The target was protein ninG.

Target sequence: MKKALSKKLDKLWSDKVKEYGMCEYCHKTKNLNAHHFYSRSIRSVRWDIDNGFCLCVGCHVFSSSFSAHKTPAEFVEWAVEKRGIRWYKTVKERKNTVVKLTDDDYEEIALKLKQTTFDF

Starting nanobody, numbered sequentially along the chain: QVQLVESGGGLVQPGGSLRLSCVASGFTVSDSDMNWFRQAPGKEREFVAGVYFNTGSPYYADSVKGRFTVSRDDAKNTVYLQMNSLKPEDTGVYYCKRSRYGPGLSLWGQGTQVTVSS

Predicted complex (target, then binder):
Amino acid sequence: MKKALSKKLDKLWSDKVKEYGMCEYCHKTKNLNAHHFYSRSIRSVRWDIDNGFCLCVGCHVFSSSFSAHKTPAEFVEWAVEKRGIRWYKTVKERKNTVVKLTDDDYEEIALKLKQTTFDF
Amino acid sequence: QVQLVESGGGLVQPGGSLRLSCVASGFTVSDSDMNWFRQAPGKEREFVAGVYFNTGSPYYADSVKGRFTVSRDDAKNTVYLQMNSLKPEDTGVYYCKRSRYGPGLSLWGQGTQVTVSS
Repeated sequence: MKKALSKKLDKLWSDKVKEYGMCEYCHKTKNLNAHHFYSRSIRSVRWDIDNGFCLCVGCHVFSSSFSAHKTPAEFVEWAVEKRGIRWYKTVKERKNTVVKLTDDDYEEIALKLKQTTFDF
Repeated sequence: QVQLVESGGGLVQPGGSLRLSCVASGFTVSDSDMNWFRQAPGKEREFVAGVYFNTGSPYYADSVKGRFTVSRDDAKNTVYLQMNSLKPEDTGVYYCKRSRYGPGLSLWGQGTQVTVSS
């Protein structure tokens, strides 16, 4: 039904988050993933760029010393320190908002995610 | 009109110092993470140093820790990279980059050449 639209938005969102250009924790520039701070199953924030972190695969999944998956408490502490409490409260409020997305909403999200970086 | 302009590069002997400037126009430098990258001939751009917008805290690649200092002057809307104890390995084009999570523009400057040679 909307499975193809969701996959398209997932790619647009991931590409936009990765424009950060490096791992936000360790600053490596290769093997970058876009990580959802709040679960991708939460539709109110699934395609929200403020809910995304650009992380290398190690800091996303594999590192036992620091990663979103293996050290989630330390990750959250770091994320709040990096982005600030105002960012955290904003994304948390959006995450708790119940949404029913229409086809027009999907198109609007796609347009926002396609906004080009100013680049010359 | 959003723009980053680097300056301060040049030729310097090993052990010398240079100070790079990155002047921002069309946005306030404190609203984004500001970063320095460099690119040697035949190599990919690599991260050097940066400043987190929210805290103003600096962060560095291991290869430059203790030798380079990044700073931000909000009054001049400028980011600096103080490079001390320069080595031939530091040779390259140095780029200033605006990195922003959320709605906003990711932006590169045009670069300034740094050459460390006898």

All structures and binding effects here were computed, and none was measured experimentally.

## Mutant 1

G104Y and S106P altered the binder's CDR3, where Gly104 had no steady contact and Ser106 hydrogen-bonded to the backbone of target Glu19. The mutant came out behind the starting design in the prediction. It had no reliable pose, perhaps because proline cannot donate a hydrogen bond and both replacements restricted the loop.

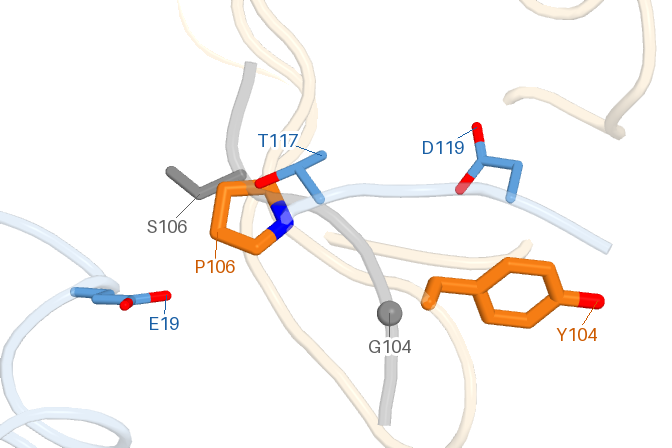
S106P and G104Y near target Glu19, Thr117 and Asp119, with old side chains gray, new ones orange and target residues blue. Only one of the repeated predictions is pictured each time, with dashes for its possible hydrogen bonds; the text follows the consensus of the predictions, so the two can differ.

## Mutant 2

In CDR2, T55Y replaced a threonine that grazed target Glu81, and Y59N a tyrosine lying against target Met22 and His27. The prediction put this pair behind the incumbent, still the starting design. Its placement was uncertain; asparagine was probably too small and polar to substitute for the ring.

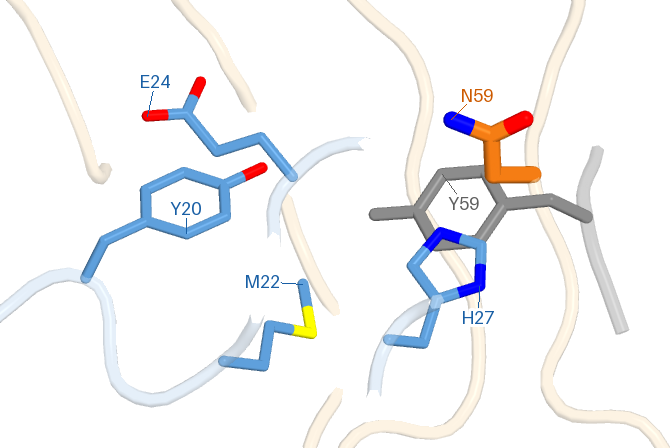
Y59N beside target Met22 and His27.

## Mutant 3

Y59N recurred with D33Q in CDR1. Binder Asp33 had packed against and hydrogen-bonded to target Tyr20, and formed a salt bridge with target Lys82. This mutant also came out behind in the prediction, without a dependable pose. Neutral glutamine could not keep the salt bridge, though either replacement might have been responsible.

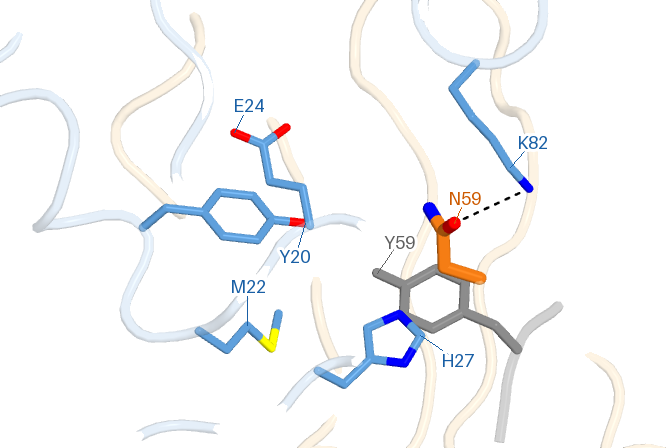
Y59N with target Tyr20, Met22, His27 and Lys82.

## Mutant 4

Y52H changed a CDR2 residue resting on target Lys82. In CDR3, P103K replaced a proline that brushed target Asp50, and L105F a leucine packed against target Phe118. The mutant came out far ahead in the prediction and became the incumbent.

The pose shifted. Binder Phe105 lay against target Glu19 and Thr116, Lys103 approached target residues 117–119, and His52 only grazed target Lys82. Binder Arg98 now covered target Phe118, while binder Lys97 traded its backbone hydrogen bonds for packing on target Met22. A lysine near the acidic Asp119 may have helped, but no replacement was tested alone.

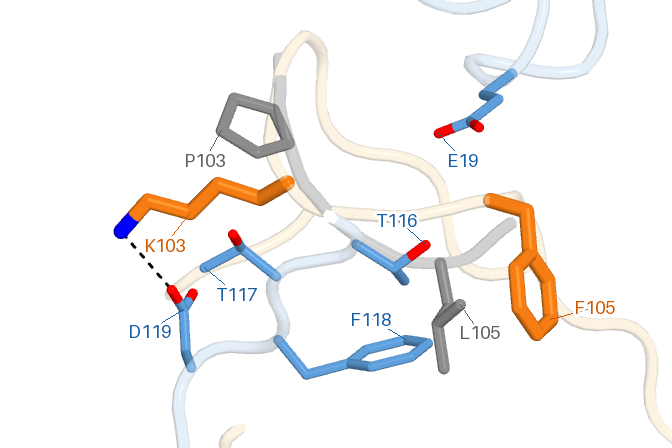
L105F and P103K near target Glu19, Thr116 and Asp119, with the old binder laid onto the new pose.

## Mutant 5

R100S and G104Y replaced CDR3 residues with only glancing contacts, Arg100 to target Tyr20 and Gly104 to target Glu19 and Thr117. In the prediction, the mutant fell far behind. No trustworthy pose emerged, suggesting that these positions mattered for loop shape or clearance.

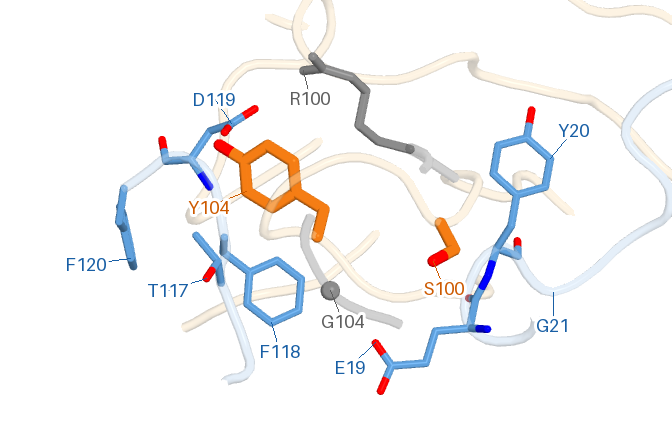
R100S and G104Y laid onto the incumbent's pose, near target Glu19, Tyr20 and Thr117.

## Mutant 6

G104A added a methyl group to that glycine, while F105P removed the ring lying on target Glu19 and Thr116. The pair finished far behind in the prediction and could not be placed with confidence. Both replacements limited backbone freedom, which plausibly distorted CDR3.

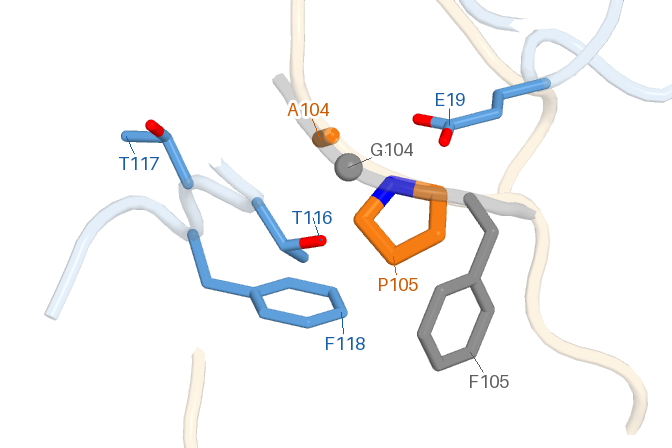
F105P and G104A laid onto the incumbent's pose, near target Glu19 and Thr116.

## Mutant 7

H52Y restored tyrosine where histidine had skimmed target Lys82, and F105H exchanged the ring against target Glu19 and Thr116. This mutant came out ahead in the prediction, and both replacements were carried forward. Binder Tyr52 hydrogen-bonded to target Trp78 and packed on target Glu81 and Lys82, apparently benefiting from its longer reach. Binder His105 kept the Glu19 contact, where a polar ring may have suited the acidic neighbor.

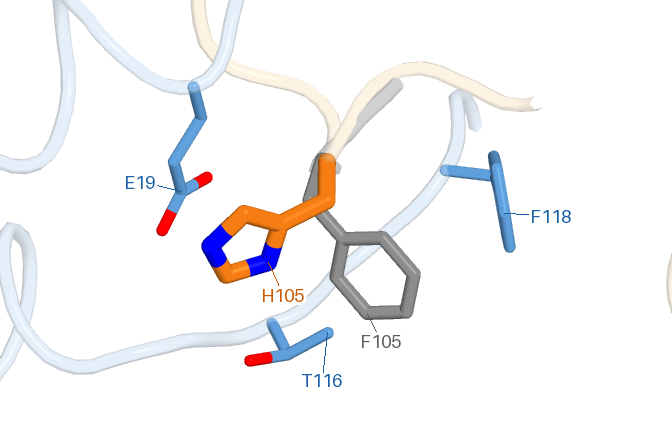
F105H beside target Glu19, Thr116 and Phe118.

## Mutant 8

D33N neutralized the aspartate engaging target Tyr20 and Lys82. Y101R replaced a CDR3 tyrosine that hydrogen-bonded to target Asp50 and packed against it and Arg83. The prediction left the mutant far behind, with no convincing pose. Losing the salt bridge and bringing positive charge toward target Arg83 were both plausible causes.

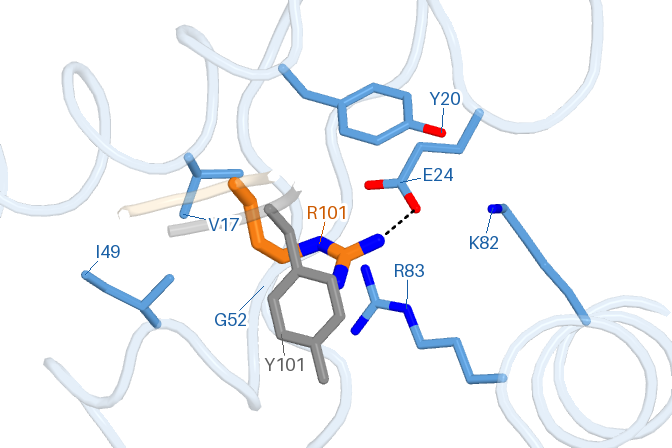
Y101R among target Tyr20, Ile49, Lys82 and Arg83.

## Mutant 9

S99V and R100Y changed CDR3 beside target Tyr20. Binder Ser99 had packed on that residue and hydrogen-bonded to its backbone, while Arg100 touched it lightly. Far behind in the prediction, the mutant lacked a reliable pose. Valine had no hydroxyl to offer, and its branching may have crowded the site.

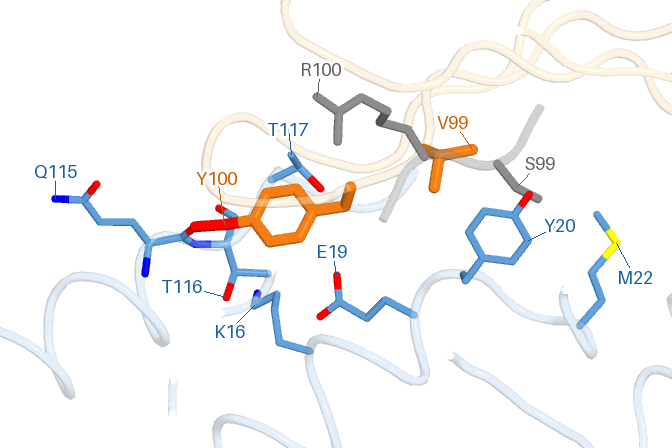
S99V and R100Y near target Glu19, Tyr20 and Met22.

## Mutant 10

R98N shortened the CDR3 arginine covering target Phe118, and Y101L replaced the tyrosine at target Asp50 and Arg83. The result was behind the incumbent in the prediction. Binder Asn98 made no lasting contact, and Leu101 packed on target Val17 and Ile49 instead. That hydrophobic contact apparently did not make up for the losses, which included a salt bridge from framework Glu44 to target Lys30.

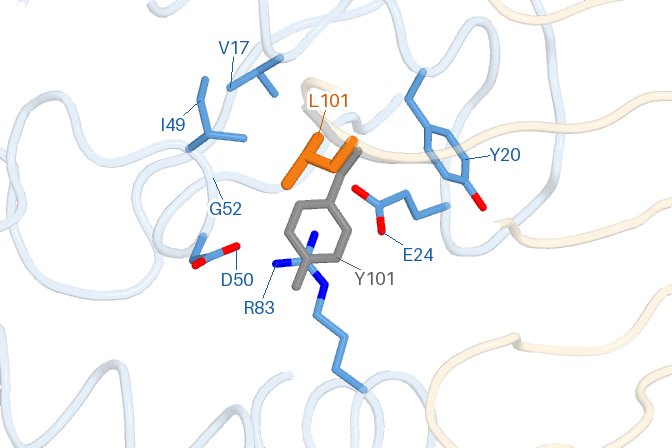
Y101L near target Val17, Ile49, Asp50 and Arg83.

## Mutant 11

D33T removed the charge facing target Lys82 and Tyr20, while Y59F took the hydroxyl from the ring on target His27. The mutant came out far behind in the prediction, its pose unresolved. Because phenylalanine preserved the ring, the missing aspartate was the likelier cause.

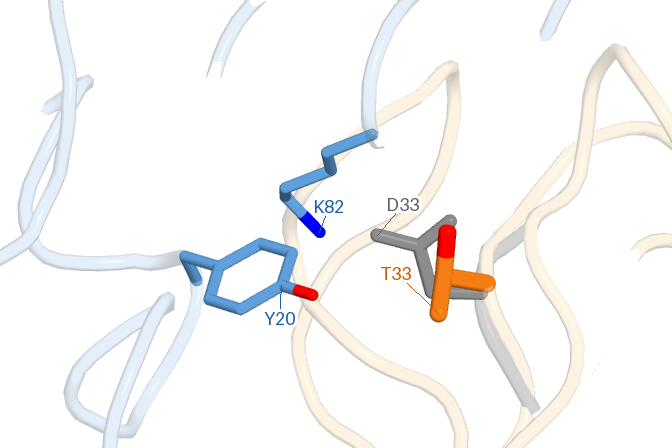
D33T laid onto the incumbent's pose, beside target Tyr20 and Lys82.

## Mutant 12

In CDR1, S32Y replaced a serine with no steady contact, and N35M an asparagine against target Met22. The prediction placed the pair ahead, making this the incumbent. Binder Tyr32 reached target Asp119, and Met35 gave target Met22 a flexible, nonpolar partner. Together these seemingly outweighed some lost contacts with target Tyr20 and Gly21.

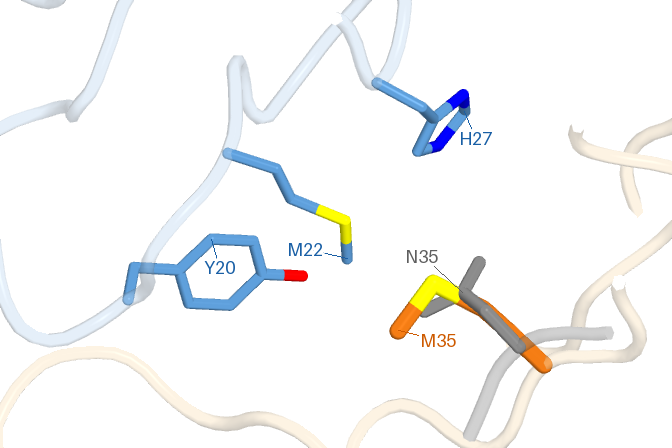
N35M beside target Tyr20, Met22 and His27.

## Mutant 13

S99M and G102L enlarged two CDR3 residues: Ser99 had rested on target Tyr20, and Gly102 had brushed target Ile49 and Thr117. This mutant trailed far behind in the prediction. Binder Met99 packed on target Tyr20 and Met22, and Leu102 on target Ile49. However, binder Asp33 lost its hydrogen bond to Tyr20 and binder Met35 its hold on Met22, so the bulk probably displaced better contacts.

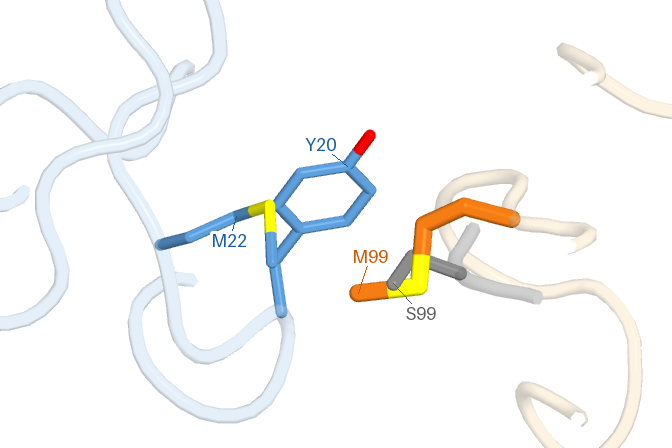
S99M against target Tyr20 and Met22.

## Mutant 14

T28K changed a CDR1 residue skimming target Asp119, M35I the methionine on target Met22, and Y101L the tyrosine contacting target Ile49, Asp50 and Arg83. The three together came out behind in the prediction. Binder Lys28 found no steady partner, Ile35 stayed on target Met22, and Leu101 moved to target Val17 and Tyr20. Losing the hydrogen bond to target Asp50 may have contributed, as may binder Tyr32 leaving target Asp119.

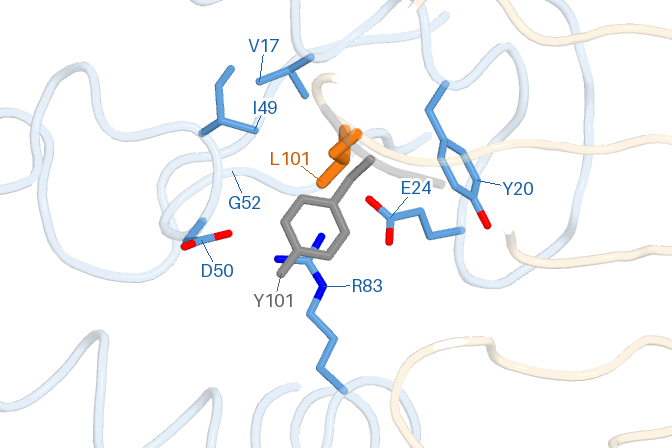
Y101L near target Val17, Tyr20, Asp50 and Arg83.

## Mutant 15

T28V and Y32F each removed a hydroxyl near target Asp119, which Thr28 had grazed and Tyr32 had packed against. The mutant was about level in the prediction, so the incumbent stayed. Neither new residue held a steady contact, suggesting that this CDR1 contact with Asp119 was dispensable.

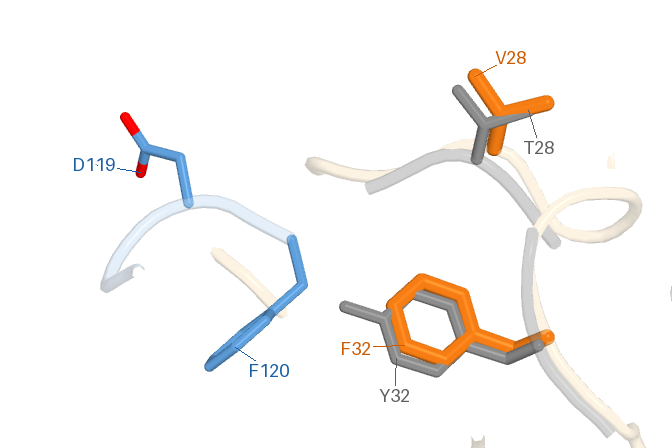
Y32F and T28V near target Asp119 and Phe120.

## Mutant 16

Y32Q removed the ring beside target Asp119, and T55R replaced a threonine now hydrogen-bonded to the backbone of target Glu81. In the prediction, this pair landed far behind. The binder took a different pose, with Gln32 grazing target Arg94 and Arg55 grazing target Tyr20 and Asp119. Arginine may have fitted poorly near target Lys82 and Arg83 in the earlier pose.

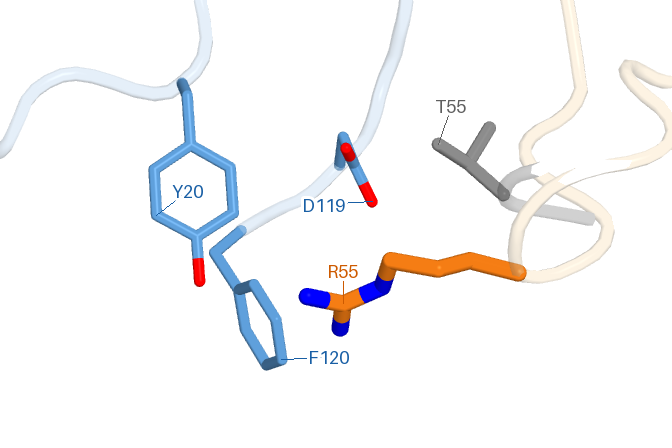
T55R near target Tyr20 and Asp119, with the old binder laid onto the new pose.

## Mutant 17

R100F and G102H put rings at CDR3 positions that had lightly touched target Tyr20, and target Ile49 and Thr117, respectively. The mutant came out far behind in the prediction. Binder Phe100 still only skimmed Tyr20, His102 packed on Ile49, and binder His105 lost target Glu19. As with leucine, a side chain at position 102 may have disturbed the loop.

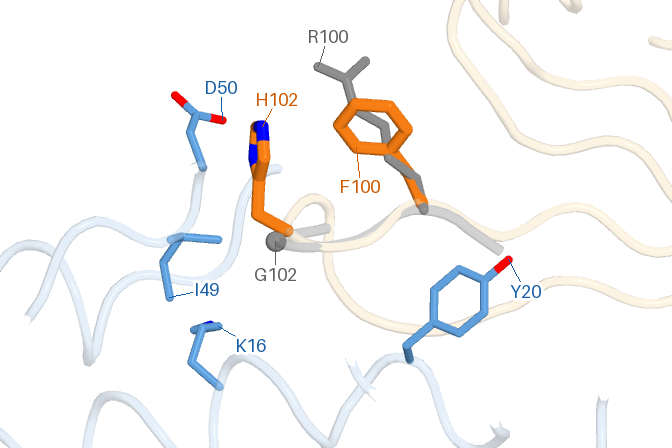
G102H and R100F near target Tyr20, Ile49 and Asp50.

## Mutant 18

M35L changed the partner of target Met22, and Y101F removed the hydroxyl from the tyrosine contacting target Ile49, Asp50 and Arg83. The prediction put them far behind. Binder Leu35 retained Met22, while Phe101 kept packing on Asp50 and Arg83 but lost Ile49 and the hydrogen bond. These modest changes did not fully explain so large a drop.

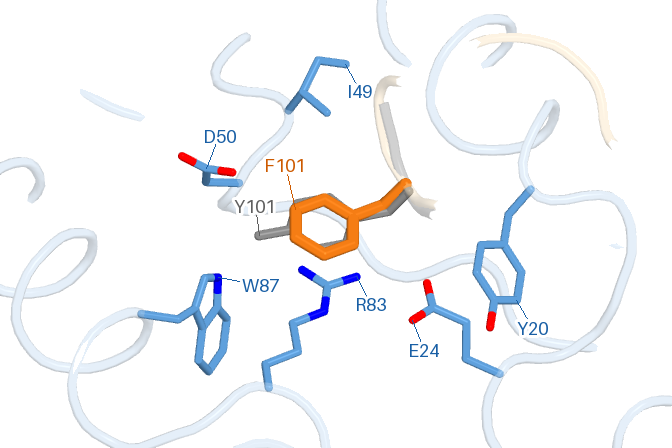
Y101F beside target Ile49, Asp50 and Arg83.

## Mutant 19

Y32S and K103P restored starting residues. Binder Tyr32 had lain against target Asp119, while Lys103 had formed a salt bridge with it and packed on target Thr117. This mutant came out behind in the prediction. Binder Ser32 had no steady contact, Pro103 merely brushed Thr117, and binder Tyr101 lost its hydrogen bond to target Asp50. Since the Tyr32 contact had seemed dispensable, losing the lysine was the likelier cause.

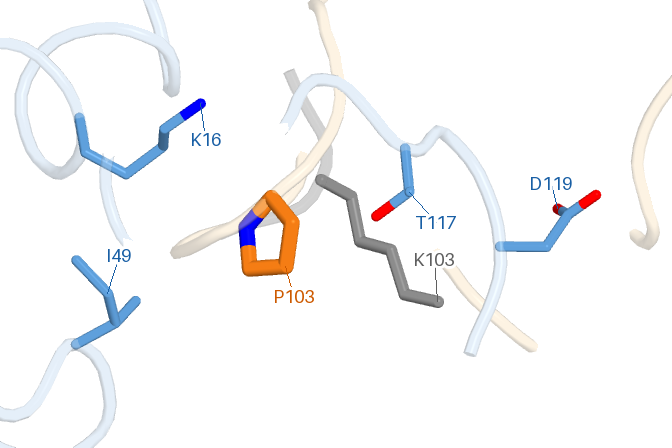
K103P near target Thr117 and Asp119.

## What the predictions favored

Mutant 12 was the best design overall, far ahead of the start in the prediction, with a moderately confident modelled interface. It carried S32Y, N35M, P103K and L105H.

Final sequence: QVQLVESGGGLVQPGGSLRLSCVASGFTVSDYDMMWFRQAPGKEREFVAGVYFNTGSPYYADSVKGRFTVSRDDAKNTVYLQMNSLKPEDTGVYYCKRSRYGKGHSLWGQGTQVTVSS

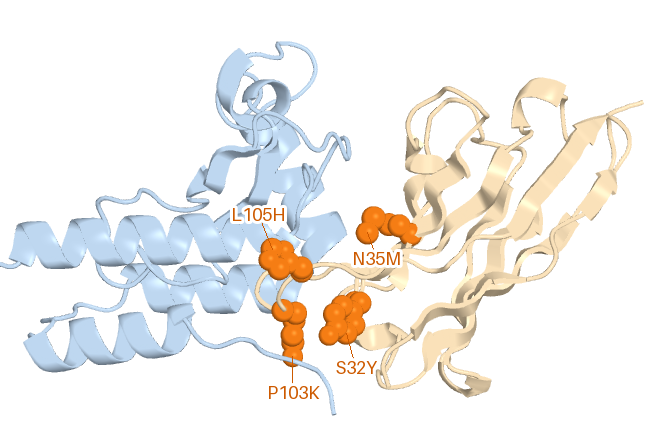
The final complex, with the target pale blue, the binder pale orange and side chains differing from the start as orange spheres.

The predictions favored complementary charges: binder Asp33 facing target Lys82 and Tyr20, and binder Lys103 facing target Asp119. They favored tyrosines able to both pack and hydrogen-bond, at position 52 for target Trp78, Glu81 and Lys82, and at 101 for target Ile49, Asp50 and Arg83. Target Met22 and His27 suited nonpolar or aromatic cover from binder Met35, framework Phe37 and Phe47, and Tyr59. Binder His105 supplied a ring against target Glu19, and Thr55 a small polar partner for the backbone of target Glu81.

The predictions disfavored mutants that neutralized binder Asp33, replaced Arg100 or Tyr101, enlarged Ser99, Gly102 or Gly104, or put proline at 105 or 106. Because replacements always came in combination, these preferences for single positions remained inferences.